Reading a nanobody interface one mutant at a time

The target is a polymerase nucleotidyl transferase domain-containing protein from Verrucomicrobiota: MKARRLIREDTLRDPRYPAHKIADQLLPYLRVLVEQFQPHRVILFGSYAYGQPNRDSDVDLLIIKELRQSPLKEAIAIRQAWWPVRKVSASLPFDLLVIDEAGHRERLEHAAGFYDRAVSEGLTLA

The starting binder is a nanobody (VHH): EVQLVESGGGLVQPGGSLRLSCAASGRTFGISIMGWFRQAPGQEREFVALIWWKWGVTDYSDSAKGRFTISRDNAKNTVYLQMNSLKPEDTGVYFCAAYGGGRSNPLYWGQGTQVTVSS

Modelled complex:
């Protein structure tokens, strides 16, 4: 797997988006996520994509991947894999929404306002 | 640091309904996911339903879809599981779980509430 080639670093570093301010801190987390969990898509949404983040703002990630266990256990597994990254990068306040393709399609059909915005205005980073 | 107290379990006939509650107390800010798992004797805990606290997004196991509804009351730090059309295979101890509160990746469990569905 070529995690560095799968991550849209040019998008993450684009100064039009607030996320560029944390690109160096976020990249190591994204590499682990892509390498170990093979997500279908990773979308950054919320204030770091289209708002005005502050130091207390969450880094909101929508992670579309095959679920091999409950979504809770998937979120736990990702955070456990991220534990060593905290030693070489800043600790970031992630909030993770982990779903599969069927759940993604269902939510698009039911027009959840935050979800539609996350998909349309979010930053696809992998 | 987070305490979870379940209630609402009991004995019900097939086709009946129950509403479970789980009240969270303690350092509850920062909880990102709350949910329900269940366990029958001799089996592993299995996922039933969850809700992402920040966004109100819900997800369900295949066995729960269409029959169970998870919901929340933010003012009371409480999640509910409305269980309709209950079947004998729904019998088990139902556990509340909370994830993401406090420091790194804490996972909290309640003590469970018994649900028995029998004719």
């Amino acid at each position: 797997m070529k995690a560095r080639r799968l991550i849209r670093e040019d998008t993450l570093r684009d100064p039009r988006y607030p996320a560029h301010k944390i690109a160096d801190q976020l990249l190591p987390y994204l590499r682990v996520l892509v390498e170990q969990f093979q997500p279908h898509r990773v979308i950054l949404f919320g204030s770091y994509a289209y708002g005005q983040p502050n130091r207390d703002s969450d880094v909101d990630l929508l992670i579309i991947k095959e679920l091999r266990q409950s979504p809770l256990k998937e979120a736990i597994a990702i955070r456990q894999a991220w534990w060593p990254v905290r030693k070489v990068s800043a600790s970031l306040p992630f909030d993770l929404l982990v779903i599969d393709e069927a759940g993604h399609r269902e939510r698009l059909e039911h027009a959840a306002g935050f979800y539609d915005r996350a998909v349309s205005e979010g930053l696809t980073l992998a | 640091e987070v305490q979870l107290v379940e209630s609402g379990g009991g004995l019900v006939q097939p086709g009946g309904s129950l509403r479970l509650s789980c009240a969270a107390s303690g350092r509850t800010f920062g909880i990102s996911i709350m949910g329900w798992f269940r366990q029958a004797p001799g089996q592993e805990r299995e996922f039933v339903a969850l809700i992402w606290w920040k966004w109100g997004v819900t997800d369900y196991s295949d066995s729960a879809k269409g029959r169970f509804t998870i919901s929340r009351d933010n003012a009371k730090n409480t999640v509910y599981l409305q269980m309709n059309s209950l079947k004998p295979e729904d019998t088990g101890v139902y556990f509340c779980a909370a994830y993401g509160g406090g420091r790194s990746n804490p996972l909290y469990w309640g003590q469970g509430t018994q649900v028995t569905v029998s004719s």

The site combines a helical surface, including target P71, L72, I76 and R79, with a strand carrying target D95, L96 and L97. The binder's second recognition loop, CDR2, lies against the strand, while CDR1, CDR3 and the framework meet the helical surface. Numbering is sequential along each chain and follows no antibody scheme. All edits are in the binder, and target residues are marked as such.

Every structure and outcome here comes from computational prediction, and none is measured. Each mutant is built on the running best and compared with it.

What happens with L50V, when L50 rests against target P71 and L72? Predicted binding is stronger, and this mutant becomes the running best. Valine keeps the contact with target P71 but no longer reaches L72. The shorter side chain may ease the local fit, though the contacts alone do not explain the gain.

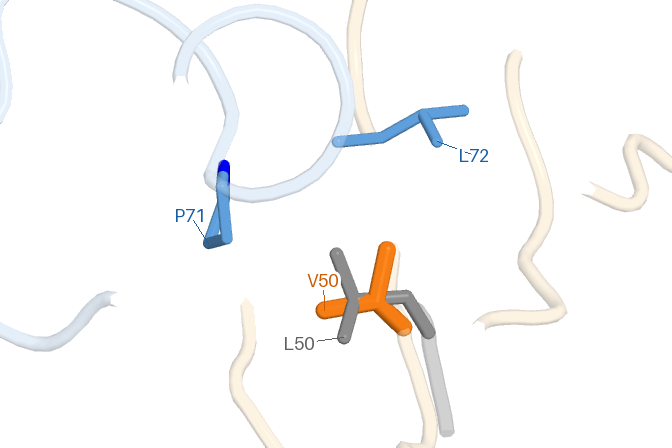
L50V beside target P71 and L72, with the old side chain gray, the new one orange and target residues blue. These views use one predicted model apiece and draw its polar contacts as dashes; only those that persist from model to model count as bonds in the text.

How does S32A/V57A/N105T fare? S32 hydrogen-bonds to target D95, V57 touches target L97, R107 and F114, and N105 leans on target R79. The result is a large predicted loss. A32 cannot make the side-chain hydrogen bond, A57 retains only target L97, T105 has no lasting contact, and the binder shifts. Weakening several supports at once probably explains it, but no single edit can be blamed.

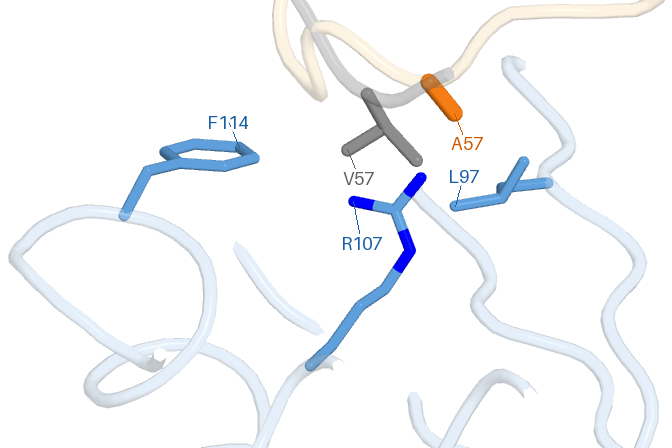
V57A beside target L97, R107 and F114.

What about N105G alone, which removes the side chain lying against target R79? Predicted affinity is much lower. Glycine finds no stable partner, and the bond from S32 to target D95 also disappears. Added flexibility may unsettle this version of CDR3, with effects beyond the edited position.

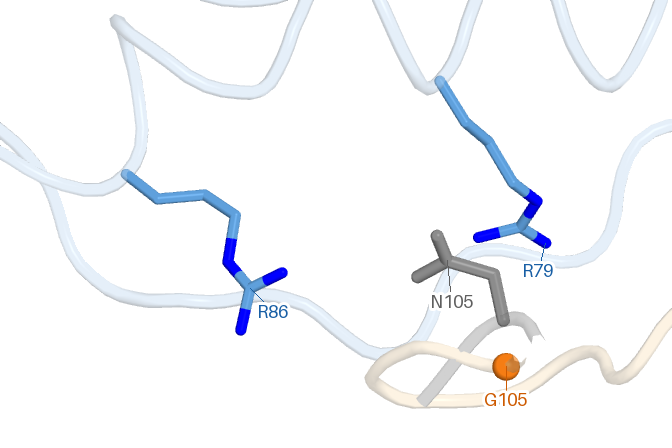
N105G near target R79 and R86.

Y99 spreads its ring across target L72, A75, I76 and R79, so what does Y99D do? The mutant ranks lower. Aspartate keeps only target I76, and S32 loses its bond to target D95, although contacts appear elsewhere, including R103 against target W83. In this loop, the edit seems to give up broad packing without earning a salt bridge for the new charge.

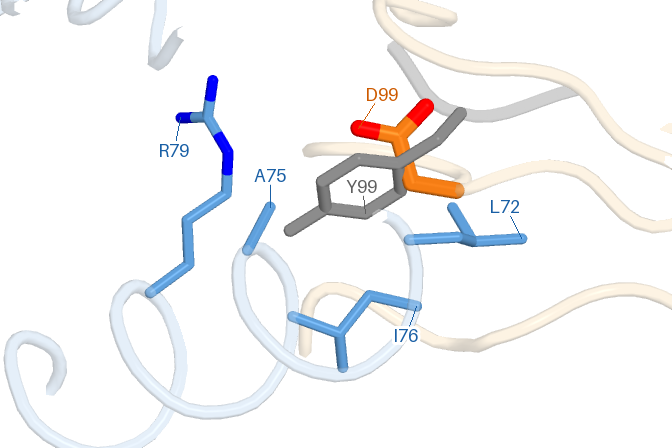
Y99D beside target L72, A75, I76 and R79.

What follows from N105G/P106K, where N105 touches target R79 and P106 has no regular partner? This is a predicted gain, and both edits are carried forward. G105 only grazes target R79, and K106 makes no lasting contact. Since N105G alone ranks far lower, P106K makes the difference in the presence of that glycine. Direct contacts at these positions do not explain it; removing proline's backbone constraint may let CDR3 take another shape.

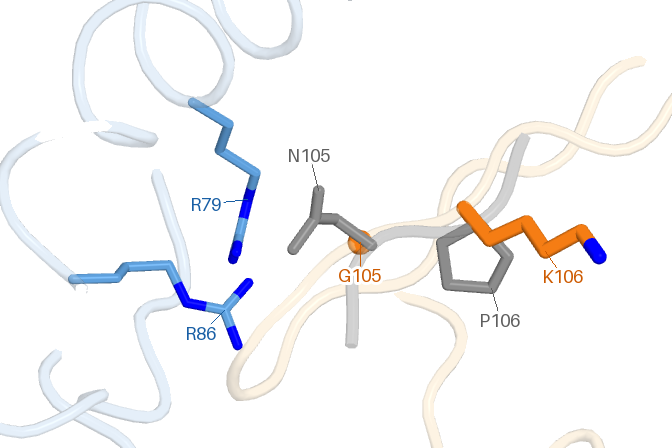
N105G/P106K near target R79 and R86.

How does T58F/G102L compare? Both old residues hydrogen-bond through their backbones, T58 to target R107 and G102 to target R79 and F94. Predicted binding is weaker. Those bonds survive, and L102 adds packing against target P93, F94 and D95, but Y99 loses target A75 and R103 loses a bond to the backbone of target R55. The extra bulk may displace neighbours, so a new contact need not be a net benefit.

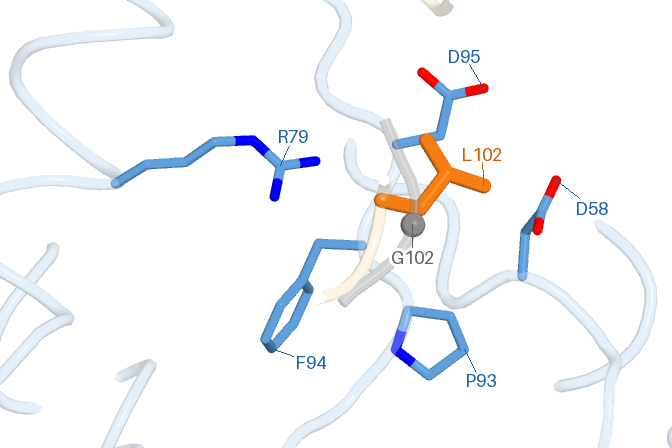
G102L among target D58, R79, P93, F94 and D95.

G105 only brushes target R79, so what does a negative charge from G105D bring? Predicted affinity is about the same, and the running best stays. D105 skims target R79, W83 and R86 without forming a salt bridge, while backbone hydrogen bonds elsewhere are both gained and lost. Merely placing an acid near arginines appears to achieve little.

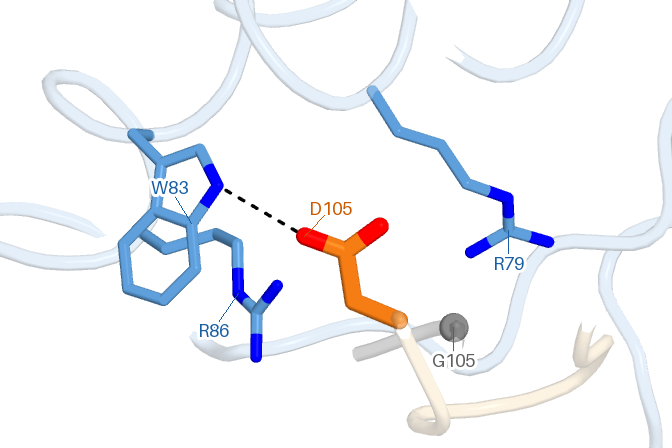
G105D near target R79, W83 and R86.

What comes of I33L/G102A/L107F? I33 touches target L72, the backbone of G102 bonds to target R79 and F94, and L107 sits against target I76. The mutant ranks far lower. The binder cannot be placed reliably, so there are no new contacts to read. Altered branching or added bulk could spoil the fit, but the edits cannot be separated.

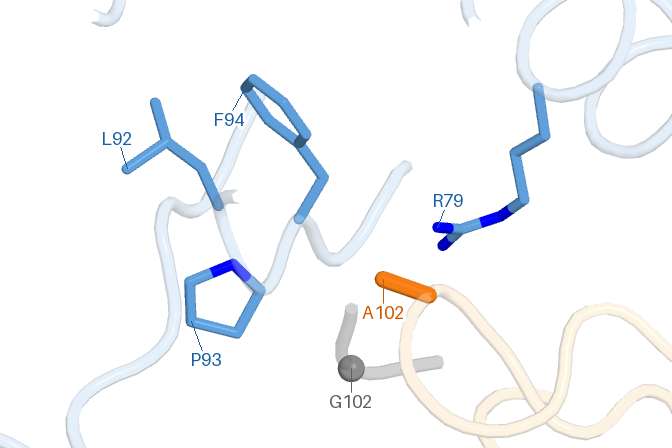
G102A near target R79, L92, P93 and F94.

And W52I/R103E? W52 lies against target P71, L97 and V98 and hydrogen-bonds to the backbone of target L96. R103 runs along target S91, L92 and P93 and bonds to the backbones of target R55 and S91. The pair is expected to reduce affinity sharply. I52 hardly reaches target L96 and L97, and E103 holds no contact. Neither new side chain can donate the lost hydrogen bonds, and isoleucine lacks the broad ring, so either edit could contribute.

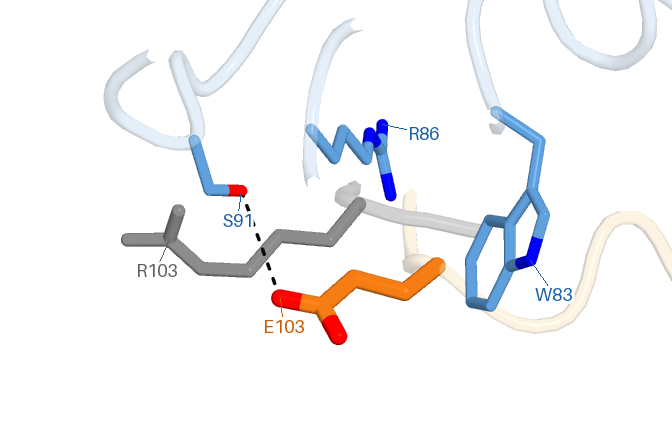
R103E near target W83, R86 and S91, with the old binder laid onto the new pose.

Where does V50L/Y99D/R103P land? V50 touches target P71, Y99 covers target L72, A75, I76 and R79, and R103 follows the target segment around S91. Predicted affinity is higher, and all three edits enter the running best. L50 regains target L72, P103 settles against target W83, and D99 touches target I76 while forming a salt bridge with target R79. S104 also meets target W83, and the backbone of G105 bonds to target Q80.

Y99D alone gives no such salt bridge in the earlier loop. A plausible reading is that the remodelled CDR3 now aims the aspartate at its partner, although no edit can take the credit individually.

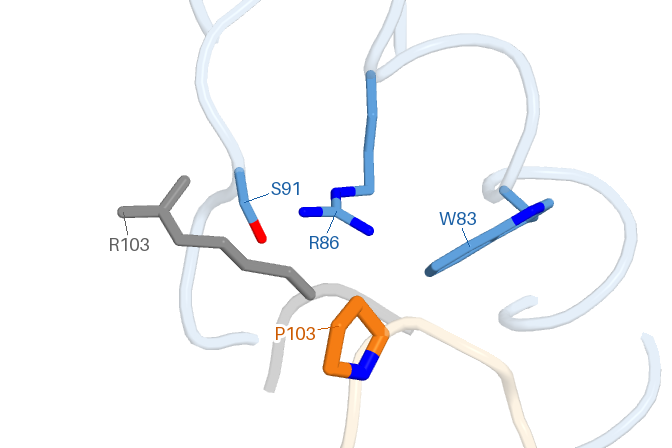
R103P near target W83, R86 and S91, with the old binder laid onto the new pose.

What is the effect of S32G/L50S, given that S32 bonds to target D95 and L50 covers target P71 and L72? It is a predicted loss. G32 scarcely meets target D95, S50 only grazes target P71, and W55 loses target D95 and L97. Contacts gained elsewhere in CDR2 apparently cannot repay the missing hydrogen bond and hydrophobic packing.

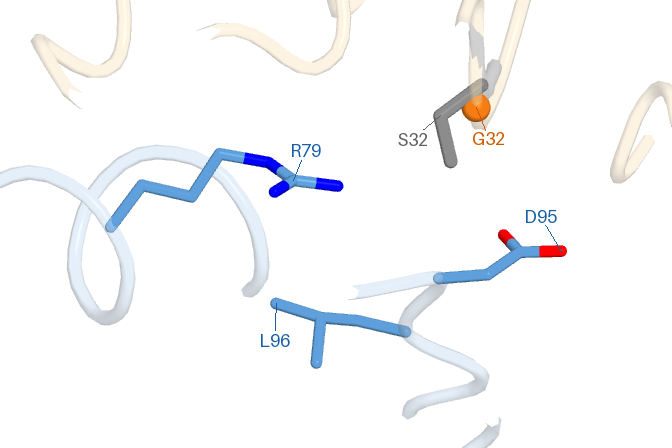
S32G near target R79, D95 and L96.

I33 rests on target L72, so how does the aromatic ring of I33F do there? Predicted binding is much weaker, and no dependable bound arrangement emerges. This single edit suggests that the space beside target L72 accommodates isoleucine but is too tight for a large, rigid ring.

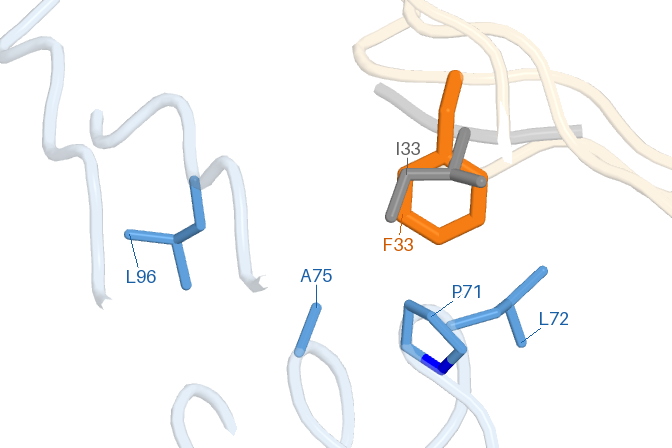
I33F near target P71, L72, A75 and L96.

What does A97K do at a position that only just reaches target L72? It brings a large predicted loss, and the binder's placement is again uncertain. A long, positive side chain may crowd target L72 or be repelled by target K73. A residue with little contact does not necessarily have room to grow.

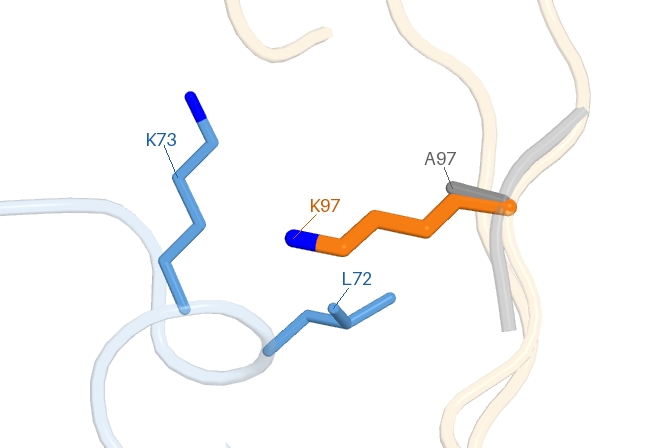
A97K near target L72 and K73, with the mutant laid onto the earlier design's pose.

How about L50V/K54H/A98I? L50 touches target P71 and L72, K54 forms salt bridges with target D58 and D60, and A98 brushes target L72. The ranking is essentially unchanged, and the edits are not kept. V50 holds both partners this time, H54 trades the salt bridges for a hydrogen bond to target D95, and I98 stays marginal. New contacts, including W109 against target K73, may offset the lost charge pairing.

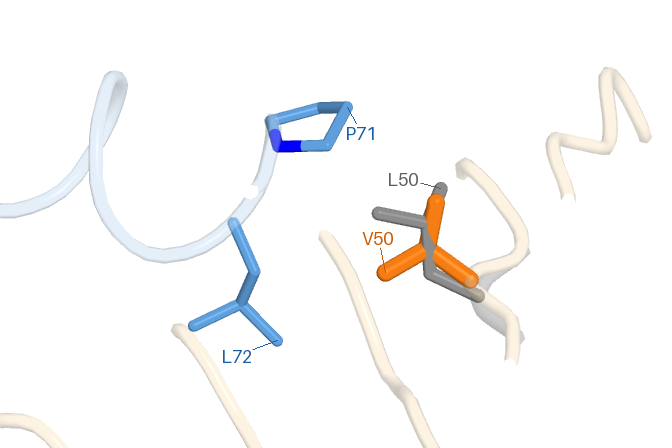
L50V beside target P71 and L72.

What happens with D99Y/G105D, when D99 pairs with target R79 and the backbone of G105 bonds to target Q80? Predicted affinity is far lower. Y99 touches target L72, I76 and R79, and D105 meets target R79, but the salt bridge and the bond to target Q80 are gone. P103 also leaves target W83, and S32 loses target D95. Tyrosine's packing seems a poor exchange in this loop, though G105D may share the blame.

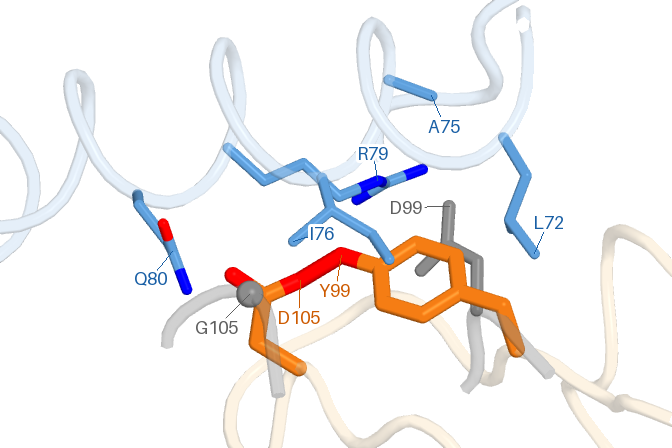
D99Y/G105D beside target L72, A75, I76, R79 and Q80.

P103 lies against target W83 and G105 bonds to target Q80, so where does P103R/G105N rank? It comes out about level, leaving the running best in place. R103 touches target S91 and P93 and bonds to the former's backbone, N105 meets target R79, Q80 and W83, and G102 regains its bonds to target R79 and F94. CDR3 appears to have alternative sets of contacts of similar worth, and D99 does not strictly need proline at 103.

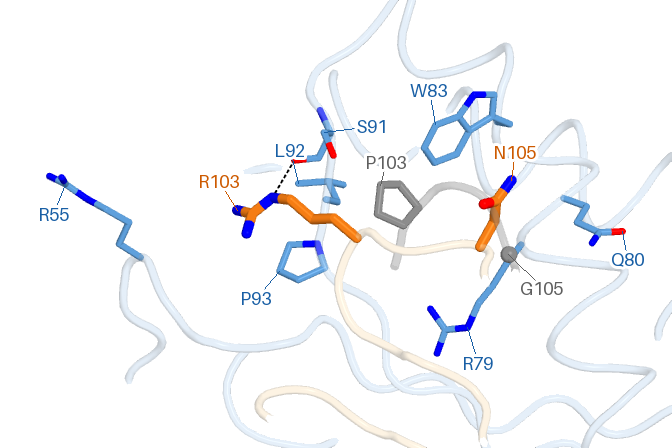
P103R/G105N among target R55, R79, Q80, W83, S91, L92 and P93.

What does D99Y/K106L give, with D99 paired to target R79 and K106 just brushing target I76? The mutant ranks far lower. Y99 touches target L72, I76 and R79 without a salt bridge, and L106 has no lasting partner. Again P103 loses target W83 and S32 loses target D95. The same pattern in both D99Y mutants points to aspartate supporting this arrangement, although neither tests that edit alone.

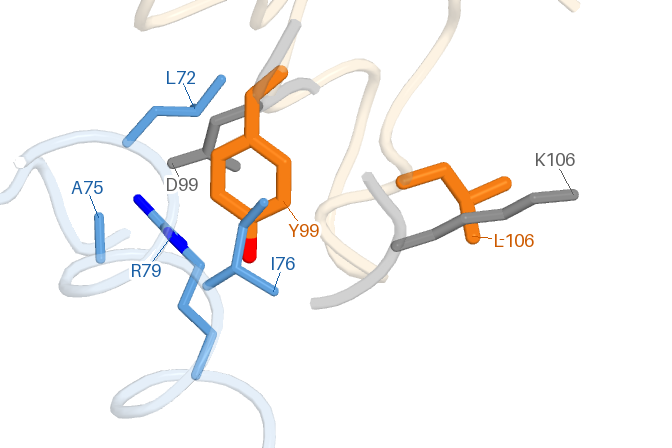
D99Y/K106L near target L72, A75, I76 and R79.

The overall best is the design produced by V50L/Y99D/R103P, and its sequence is: EVQLVESGGGLVQPGGSLRLSCAASGRTFGISIMGWFRQAPGQEREFVALIWWKWGVTDYSDSAKGRFTISRDNAKNTVYLQMNSLKPEDTGVYFCAADGGGPSGKLYWGQGTQVTVSS

With position 50 back at leucine, it differs from the start by Y99D/R103P/N105G/P106K, all in CDR3. It ranks far higher than the starting binder, and its interface is predicted with confidence.

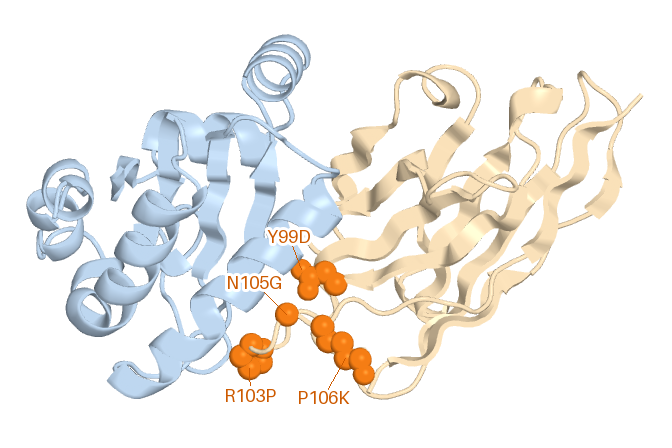
The final complex, with the target pale blue, the binder pale orange and side chains that differ from the start as orange spheres.

Along the target's strand, the predictions favor keeping an aromatic, hydrophobic CDR2. W52 covers target P71 and L97 and bonds to the backbone of target L96, W55 meets target F45, L97 and F114, and V57 lies against target R107 and F114. Polar contacts flank these, from S32 to target D95 and from K54 to target D58 and D60, although histidine at 54 is tolerated alongside other edits. Around target L72, they favor moderately sized aliphatic side chains: I33, L107, and leucine or valine at 50.

In CDR3, the predictions favor a combination: D99 paired with target R79, in a loop that carries K106 and reaches target W83 through either P103 and S104 or N105. They argue against a ring at 33, a long charged residue at 97, and combinations that strip down positions 32, 50, 52 or 57. They also argue against choosing a charge without regard to its loop, since aspartate at 99 appears to suit this target only when its surroundings let it pair with target R79.